The target is a histidine phosphatase family protein from Mycobacteriales, or possibly one domain of it.

Target sequence: MKLIIIRHGETEWTVHRRYTGSTDLDLTPHGRGQASALAPLIDRMLSGHSARAISSPLGRATETAALALPGWPVTVDPLVSEYDYGDYEGLTKTQIDSLAPSWDIWRDGCAHGESTEAVGKRADSFLDAQPGTGDEAVVVVTHGHFSRILAARALGLTPESGRLFASITASISVIEDYHGERCVGRWNVDAALLPR

The site consists mostly of loops, flanked by helices. A largely nonpolar stretch from P73 to L79 lies beside P57. Around it are the acidic pair D24 and D26, a helix bearing T62 and A66, and another bearing K121, R122 and S125.

The binder is an antibody Fv, with this starting sequence: VH: QVQLVQSGAEMKKPGASVKVSCKASGYTFTSYTIHWVRQAPGQGLEWMGWIYIEFNIKNYAQKFQDWVTMTRDTSINTAYMELRLRSDDTAVYYCARQDYRLLPQILDDWGQGTLVTVSS VL: DIQMTQSPSFLSASVGDRVTITCRASQGISNYLAWYQQKPGKAPKLLIYAASNLERGVPSRFGGSGSGTEFTLTISSLQPEDFATYYCQQDYYGRWTFGPGTKVEIK

Backbone model:
């Protein structure tokens, strides 16, 4: 199975580096432009394969899906929602460090939110629900921490291994089979950095 | 037989909170999403949000995201909606069930509704 | 959010009449539209899903049509039990909104 992972476009909180979980924010105008620019890249990465599209229910993801996958039917799936940041929702790293010195989301999770292990379990539930046969690709429009954990789990790594995968807004990443192995084909691709 | 049975009517003052319960039976509670929908007297239906039970995943309507909290207790098959009340929040509050995996996405079973009256 | 409007807000009709209710979305929602019937003191009941499909057990006198931004619920021959309020609802990309409703009363 070819898994194409898209992080939603820019929001006001991504600009200010605020942890954005359950808070339902719209894309900025720049974020909408980022999302639209993904459409031709997705077509090329599919290379004629059939595909189905899945989005997080949060508005920044669904709007990204509408712009990046124009005319596609898109299924909303709560399992690909962002990490629940609990008490840290809306805070910057600096603000969290004032409350909890040396806090590390991968090790510590979020008070009154999720642990990294819990997010890994719902990533597993998502992956297990996908058909294991055929050449159909799955395109997932999701979030920063969830995309990194999803990739780690798709590769058989621990959820905490998600720390090794960088993520920018409106990035596109591919996990696929290469010579019988589950591999990262491309990671964290920015449409602005690639030839047309 | 699918049933959603809600807690009884409540009378509250502005600034208080209300917690409405929705007890599910006749299906696997953890496999479904519970929506909350309200209806002010003589008015239409207003979607408030949903909670996916198994993983405690919430999605609130933007209007309510600072005012509502949705929770559940899987040991007693019960979903909860808690709202910090303002004077214009008098309404009947419904819970309704959805299987998010099925297309089309519909609210196939509804609770009986809970009247919350807000008076000064 | 996607704004939903309904027309008329109120109609008076006789048993046997053909009734038409229109719902409009502020942007394209494909066929991601449902119709609900609500009687006083009762929870809403699903009638139509995906714009045109009858829910199981719904009489064939109910019909739905439309796509994109304009949708229609039709009752071909109104029965006494059909006097109720009818709501459209969209769920395009998981942001659920209801129309304001259309009340159908006895003339």
């Amino acid at each position: 199975m070819k898994l194409i992972i898209i992080r939603h476009g820019e929001t006001e909180w991504t600009v200010h580096r605020r942890y954005t979980g359950s808070t339902d924010l719209d894309l900025t105008p720049h974020g909408r432009g980022q999302a639209s620019a993904l459409a031709p890249l997705i077509d090329r990465m599919l290379s004629g394969h059939s595909a189905r599209a899945i989005s997080s229910p949060l508005g920044r993801a669904t709007e990204t899906a509408a712009l990046a996958l124009p005319g596609w039917p898109v299924t909303v799936d709560p399992l690909v929602s962002e990490y629940d940041y609990g008490d840290y929702e809306g805070l910057t790293k600096t603000q969290i460090d004032s409350l909890a010195p040396s806090w590390d989301i991968w090790r510590d999770g979020c008070a009154h939110g999720e642990s990294t292990e819990a997010v890994g379990k719902r990533a597993d539930s998502f992956l297990d629900a996908q058909p294991g046969t055929g050449d159909e690709a799955v395109v997932v429009v999701t979030h920063g921490h969830f995309s990194r954990i999803l990739a780690a789990r798709a590769l058989g790594l621990t959820p905490e291994s998600g720390r090794l995968f960088a993520s920018i807004t409106a990035s596109i990443s591919v996990i696929e089979d290469y010579h019988g192995e589950r591999c990262v084909g491309r990671w964290n691709v920015d449409a602005a950095l690639l030839p047309r | 037989q699918v049933q959603l049975v809600q807690s009884g009517a409540e009378m509250k003052k502005p600034g208080a909170s209300v917690k409405v319960s929705c007890k599910a039976s006749g299906y696997t509670f953890t496999s479904y999403t519970i929506h909350w929908v309200r209806q002010a007297p003589g008015q239409g239906l207003e979607w408030m949000g949903w909670i996916y039970i198994e993983f405690n995943i919430k999605n609130y309507a933007q209007k309510f995201q600072d005012w509502v909290t949705m929770t559940r207790d899987t040991s007693i098959n019960t979903a909860y909606m808690e709202l910090r009340l303002r004077s214009d929040d008098t309404a009947v509050y419904y819970c309704a069930r959805q299987d998010y995996r099925l297309l089309p996405q519909i609210l196939d079973d509804w609770g009986q509704g809970t009247l919350v009256t807000v008076s000064s | 959010d996607i704004q939903m409007t309904q027309s008329p807000s109120f109609l008076s009709a006789s048993v046997g009449d053909r009734v038409t209710i229109t719902c409009r979305a502020s942007q394209g929602i494909s066929n991601y539209l449902a119709w609900y019937q609500q009687k006083p003191g009762k929870a809403p009941k699903l009638l139509i899903y995906a714009a045109s499909n009858l829910e199981r057990g719904v009489p064939s006198r109910f019909g739905g049509s439309g796509s994109g931004t304009e949708f229609t619920l039709t009752i071909s021959s109104l029965q006494p039990e059909d006097f109720a309020t009818y709501y459209c609802q969209q769920d395009y990309y998981g942001r659920w909104t209801f129309g304001p409703g259309t009340k159908v009363e006895i003339k």

Its heavy and light chain residues take the prefixes H: and L:, while target residues take none, and numbering is sequential along each chain. However plausible they seem, all structures and binding effects here are computed, not measured.

At the start, H:W50, H:Y52, H:I57 and H:Y100 gather around P78, and H:F55 lies against L79 and the adjacent helix. L:Y93 covers T62, A66 and V74, while L:R95 and the framework residues H:Q62 and H:Q65 meet the acidic loop. This design is the first baseline, and any variant that improves on the baseline takes its place.

In the first trial, under H:F55->M and L:R95->S, predicted binding is severely impaired. In the baseline, the phenylalanine rests on L79, K121, R122 and S125, and the arginine forms salt bridges with D24 and D26. The variant has no reliable pose, so its contacts are unknown. Losing either the ring or the charge could be responsible.

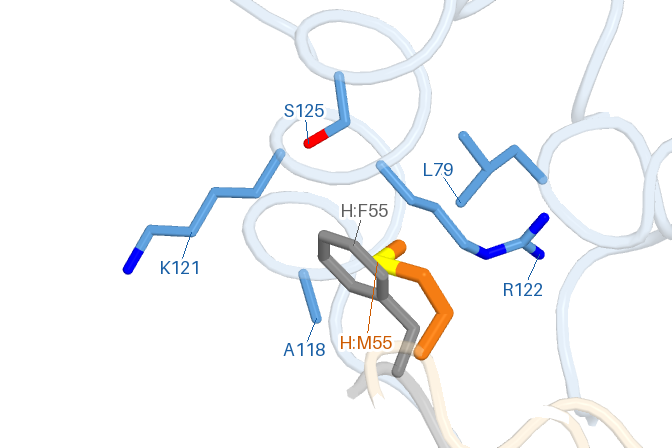
H:F55->M is overlaid on the baseline pose near L79, K121, R122 and S125, with the old side chain gray, the new one orange and target residues blue. These views use one predicted model apiece and draw its polar contacts as dashes; only those that persist from model to model count as bonds in the text.

If we introduce H:F55->M with L:R95->L, we can expect much looser binding. Leucine retains more of arginine's aliphatic bulk than serine does, but it cannot pair with an aspartate either. Again no dependable pose emerges, and the shared methionine leaves the two positions unseparated.

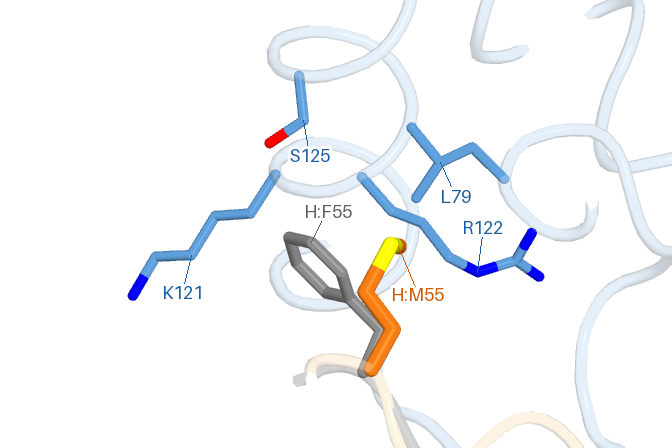
H:F55->M is overlaid on the baseline pose beside L79, K121, R122 and S125.

Carrying H:F55->Y alone, the binder is predicted to attach far less firmly. Only a hydroxyl is added, yet the complex can no longer be modelled with confidence. The space between L79 and the helix may leave no room for that group, or may bury it without a hydrogen-bond partner.

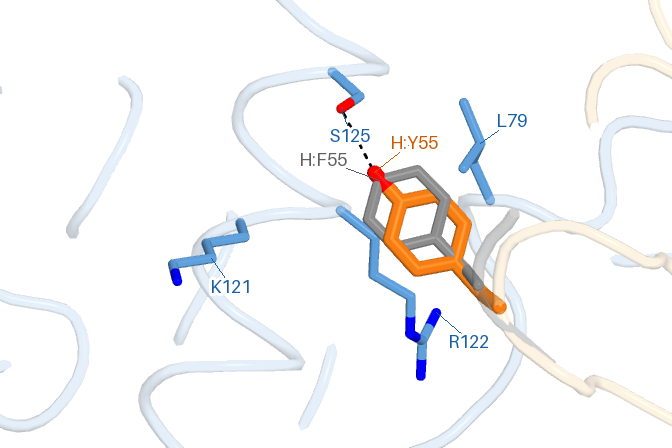
H:F55->Y is shown with L79, K121, R122 and S125.

Relative to the baseline, H:W50->L with H:F55->N sharply lowers computed affinity. The tryptophan normally lies against P57 and P78, and proline rings pair well with aromatic faces. These replacements strip CDR-H2 of broad nonpolar surfaces, which plausibly explains why the variant finds no settled position.

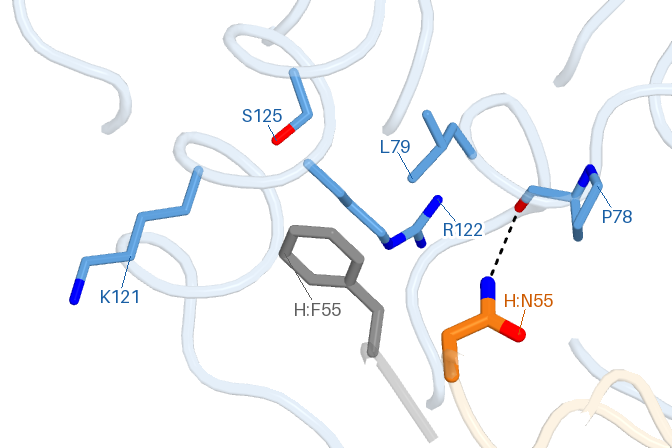
H:F55->N is shown with P78, L79, K121, R122 and S125.

With H:I57->M and H:Y100->L, the modelled grip on the target loosens greatly. Both original residues touch P78, and the tyrosine also meets D77. The replacements are hydrophobic, so shape may matter here as well as nonpolar character, although there is no trustworthy pose to confirm it.

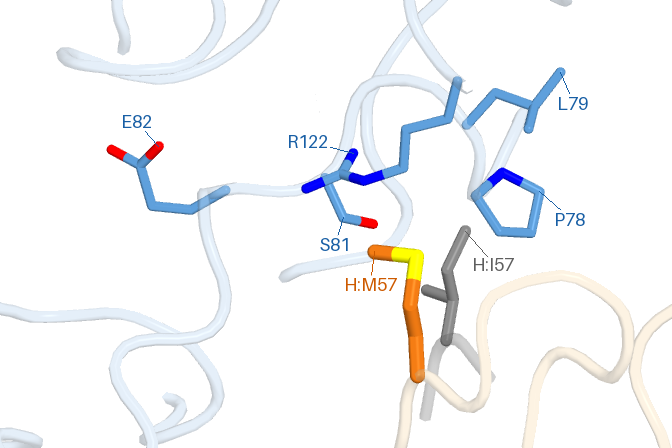
H:I57->M is shown with P78, L79, S81 and R122.

Next comes the binder carrying L:Y32->W and L:Y93->I, which outperforms the baseline in predicted binding. L:Y32 only grazes P73 and V74, whereas the larger tryptophan settles against P73. The isoleucine keeps the contacts with T62, A66 and V74, so that patch apparently needs no aromatic ring. Elsewhere, H:N59 gains a hydrogen bond to the P57 backbone. Neither replacement can be credited alone, and both enter the baseline.

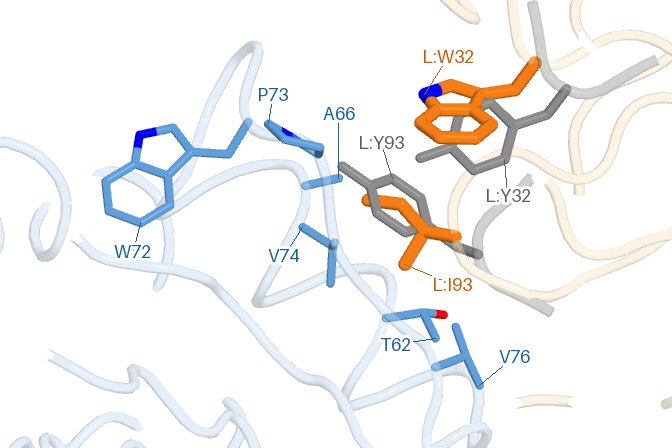
L:Y32->W and L:Y93->I are shown with T62, A66, P73 and V74.

Under H:Y100->F and H:Q105->D, computed binding is heavily impaired. In the baseline, H:Y100 lies on D77 and P78, while H:Q105 touches V76 and hydrogen-bonds to its backbone. The variant cannot be placed reliably. Aspartate lacks glutamine's reach and donor group and may be repelled by D77, but the missing tyrosine hydroxyl could also matter.

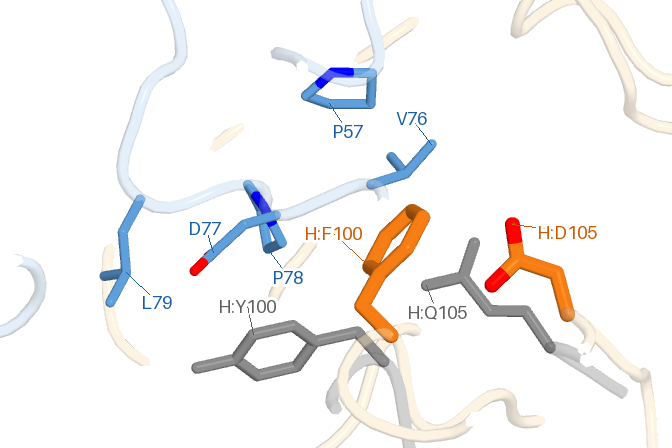
H:Y100->F and H:Q105->D are shown with V76, D77, P78 and L79.

If we introduce L:R95->K, the prediction is much looser binding. Arginine bridges D24 and D26 and leans on G59, whereas lysine holds no lasting contact. The hydrogen bond from H:N59 to P57 also disappears, as do the contacts of H:Q62 with D24. Positive charge alone seems insufficient: the broad guanidinium group probably spans the aspartates in a way that an amine cannot.

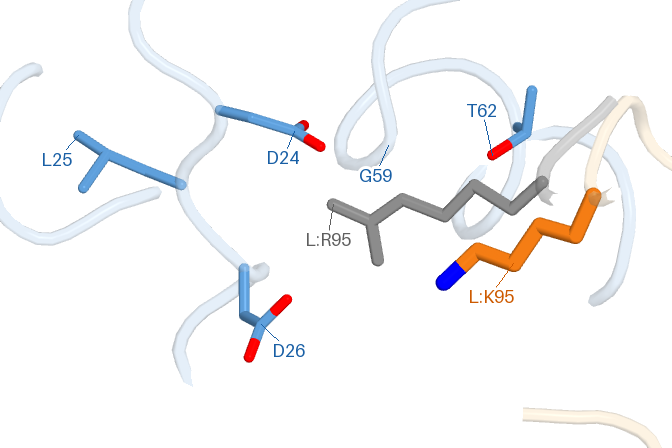
L:R95->K is shown with D24, D26, G59 and T62.

Carrying H:F55->D and L:I93->R, the binder is expected to attach far less firmly. The phenylalanine fits against L79, R122 and S125, and the isoleucine against T62, A66 and V74. An aspartate might seem to suit the basic helix, but both replacements put charge where nonpolar side chains have been sitting. With no convincing pose, the cost of shedding water from those charges remains only a possible explanation.

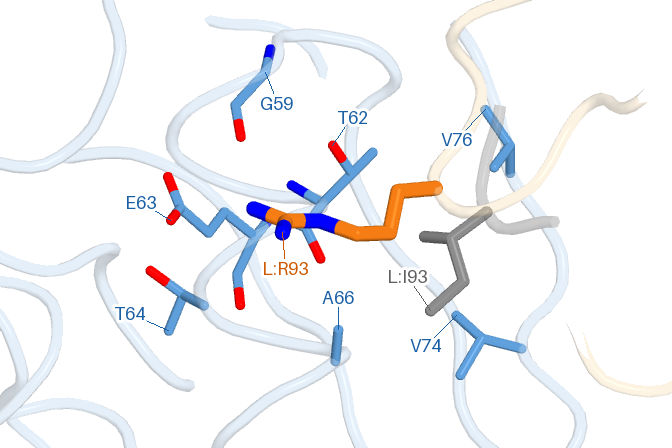
L:I93->R is overlaid on the baseline pose near T62, E63, A66 and V74.

The predicted grip of the L:G94->A variant loosens markedly. The glycine merely brushes V76, and the variant's pose is uncertain, so contacts do not explain the loss. CDR-L3 may need a backbone conformation that favors glycine, or may lack space for a methyl group between L:I93 and L:R95.

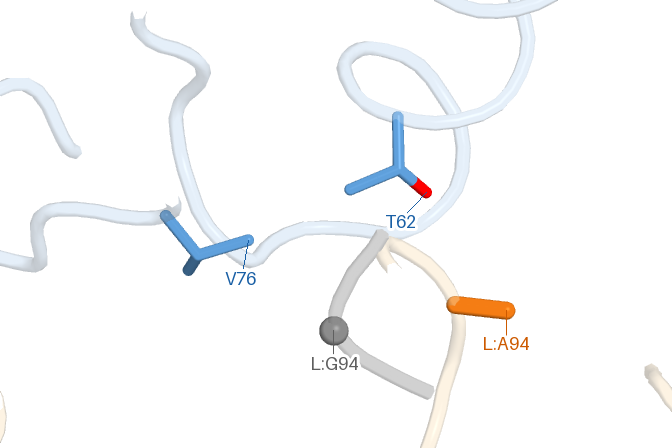
L:G94->A is shown with T62 and V76.

The binder carrying H:L102->T far outperforms the baseline in computed binding. Neither residue makes a persistent contact with the target, so the effect appears indirect. The neighboring H:L103 now reaches P73 and V74, and H:W50 gains contact with V76. Perhaps the smaller, more polar threonine lets CDR-H3 sit more favorably. The replacement joins the baseline.

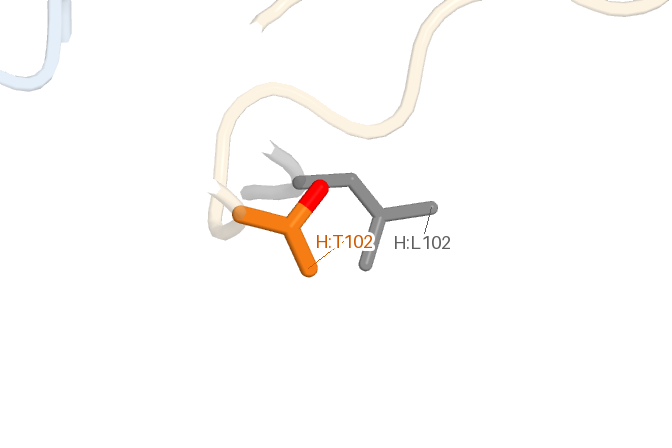
H:L102->T is shown with no target residue close enough to be drawn.

Against this baseline, H:W50->Y lowers predicted affinity. Tryptophan spans P57, V76 and P78, but tyrosine keeps only P57. Its hydroxyl-bearing ring seems to fit this nonpolar surface less well, and the tryptophan stays in the baseline.

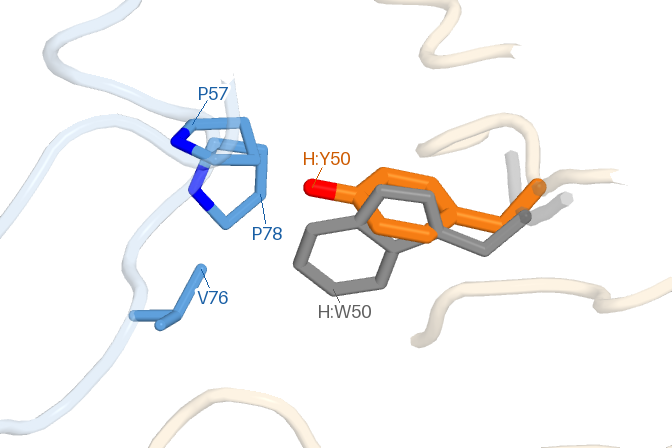
H:W50->Y is shown with P57, V76 and P78.

With L:W32->L and L:Y92->M, the computed grip loosens drastically, and no clear pose remains. Leucine removes the flat face that covers P73. L:Y92 only skims A66 and the stretch from L69 to W72, though it might support its own loop. Either lost ring could account for the result.

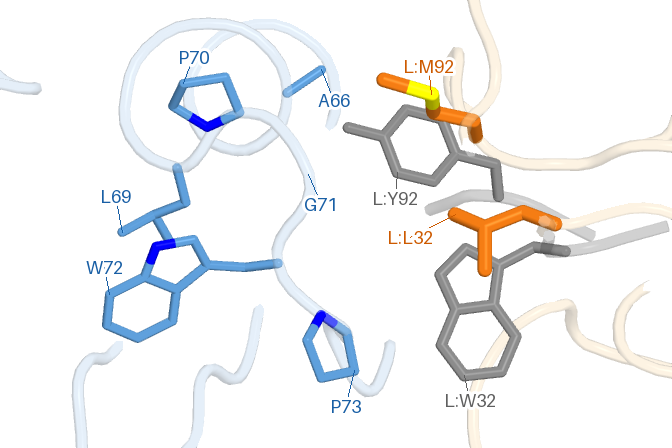
L:W32->L and L:Y92->M are overlaid on the baseline pose near A66 and residues L69 to P73.

Under H:I57->K and L:Y92->R, modelled binding is greatly impaired. A compact hydrophobic contact with P78 and a peripheral aromatic ring both give way to long, positively charged side chains. Lysine may be unwelcome near R122, but the pose is unresolved and the trial does not isolate either change.

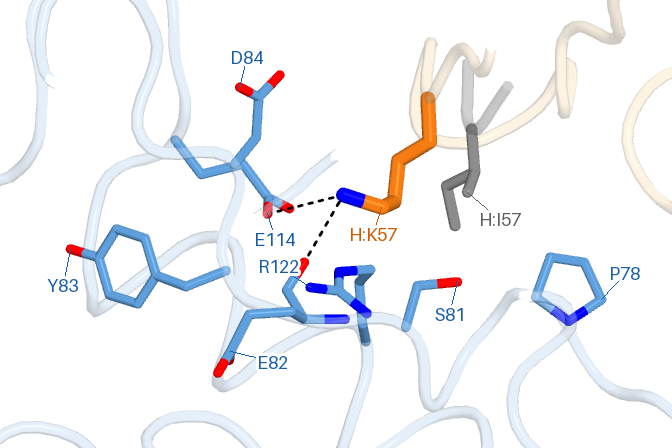
H:I57->K is shown with P78, S81, E82 and R122.

If we introduce H:W50->F and H:N59->S, we see tighter predicted binding. Phenylalanine gives up V76 but, unlike tyrosine, keeps both P57 and P78. Serine touches P57, as the asparagine does in the baseline. A ring without a hydroxyl may suit the prolines, or the smaller serine may help it settle, but the contacts alone do not explain the gain. Both replacements pass into the baseline.

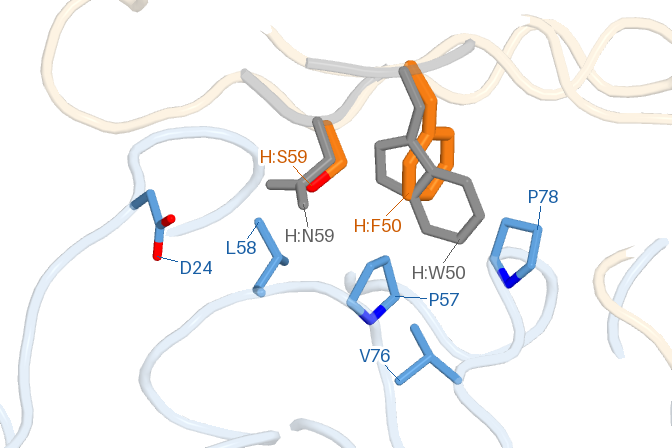
H:W50->F and H:N59->S are shown with P57, V76 and P78.

Carrying H:Y52->V and H:F55->Q, the binder is predicted to attach much less firmly. Valine retains P78 but loses L79, and glutamine touches P78 in place of L79 and the helix. The whole pose shifts: H:I57 moves from P78 to S81, H:F50 leaves P78, and H:S59 leaves P57. Together, the original rings appear to hold CDR-H2 in register, and both are retained.

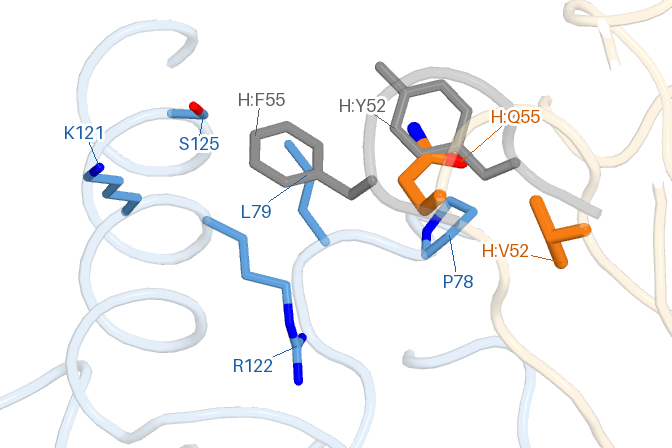
H:Y52->V and H:F55->Q are shown with P78, L79, K121, R122 and S125.

The best design overall carries H:W50->F, H:N59->S, H:L102->T, L:Y32->W and L:Y93->I. It is predicted to bind far better than the starting design, and its interface is modelled with confidence.

Final sequence: VH: QVQLVQSGAEMKKPGASVKVSCKASGYTFTSYTIHWVRQAPGQGLEWMGFIYIEFNIKSYAQKFQDWVTMTRDTSINTAYMELRLRSDDTAVYYCARQDYRTLPQILDDWGQGTLVTVSS VL: DIQMTQSPSFLSASVGDRVTITCRASQGISNWLAWYQQKPGKAPKLLIYAASNLERGVPSRFGGSGSGTEFTLTISSLQPEDFATYYCQQDYIGRWTFGPGTKVEIK

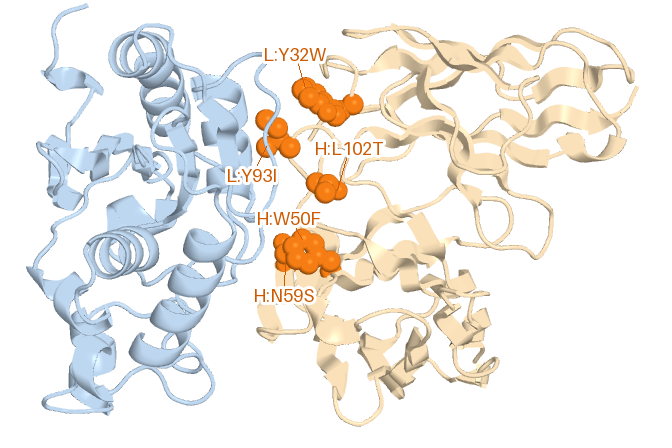
The whole final complex is shown with the target pale blue, the binder pale orange and the side chains that differ from the start as orange spheres.

Against this target, the predictions favor a closely fitted, largely aromatic enclosure for P78 and L79. H:F50 spans P57 and P78, with the small H:S59 beside P57. H:Y52, H:I57 and H:Y100 surround P78 and L79, and H:F55 reaches the neighboring helix. Every variant lacking H:F55 fares much worse, although only tyrosine is tested there alone.

Along P73 to V76, they favor the nonpolar surfaces of L:W32, H:L103 and L:W96, with H:Q105 hydrogen-bonding to the backbone and L:I93 extending coverage to T62, A65 and A66. The acidic loop calls for arginine at L:R95, supported by hydrogen bonds from H:Q62 and H:Q65. Residues with little or no contact also count, with L:G94 preferred to alanine and H:T102 to leucine.

The changes to avoid include seemingly conservative ones: tyrosine at H:50 or H:55, lysine at L:95 and alanine at L:94. On the less direct evidence of paired replacements, the predictions also disfavor putting charge at the nonpolar contacts or removing the aromatic rings around P78.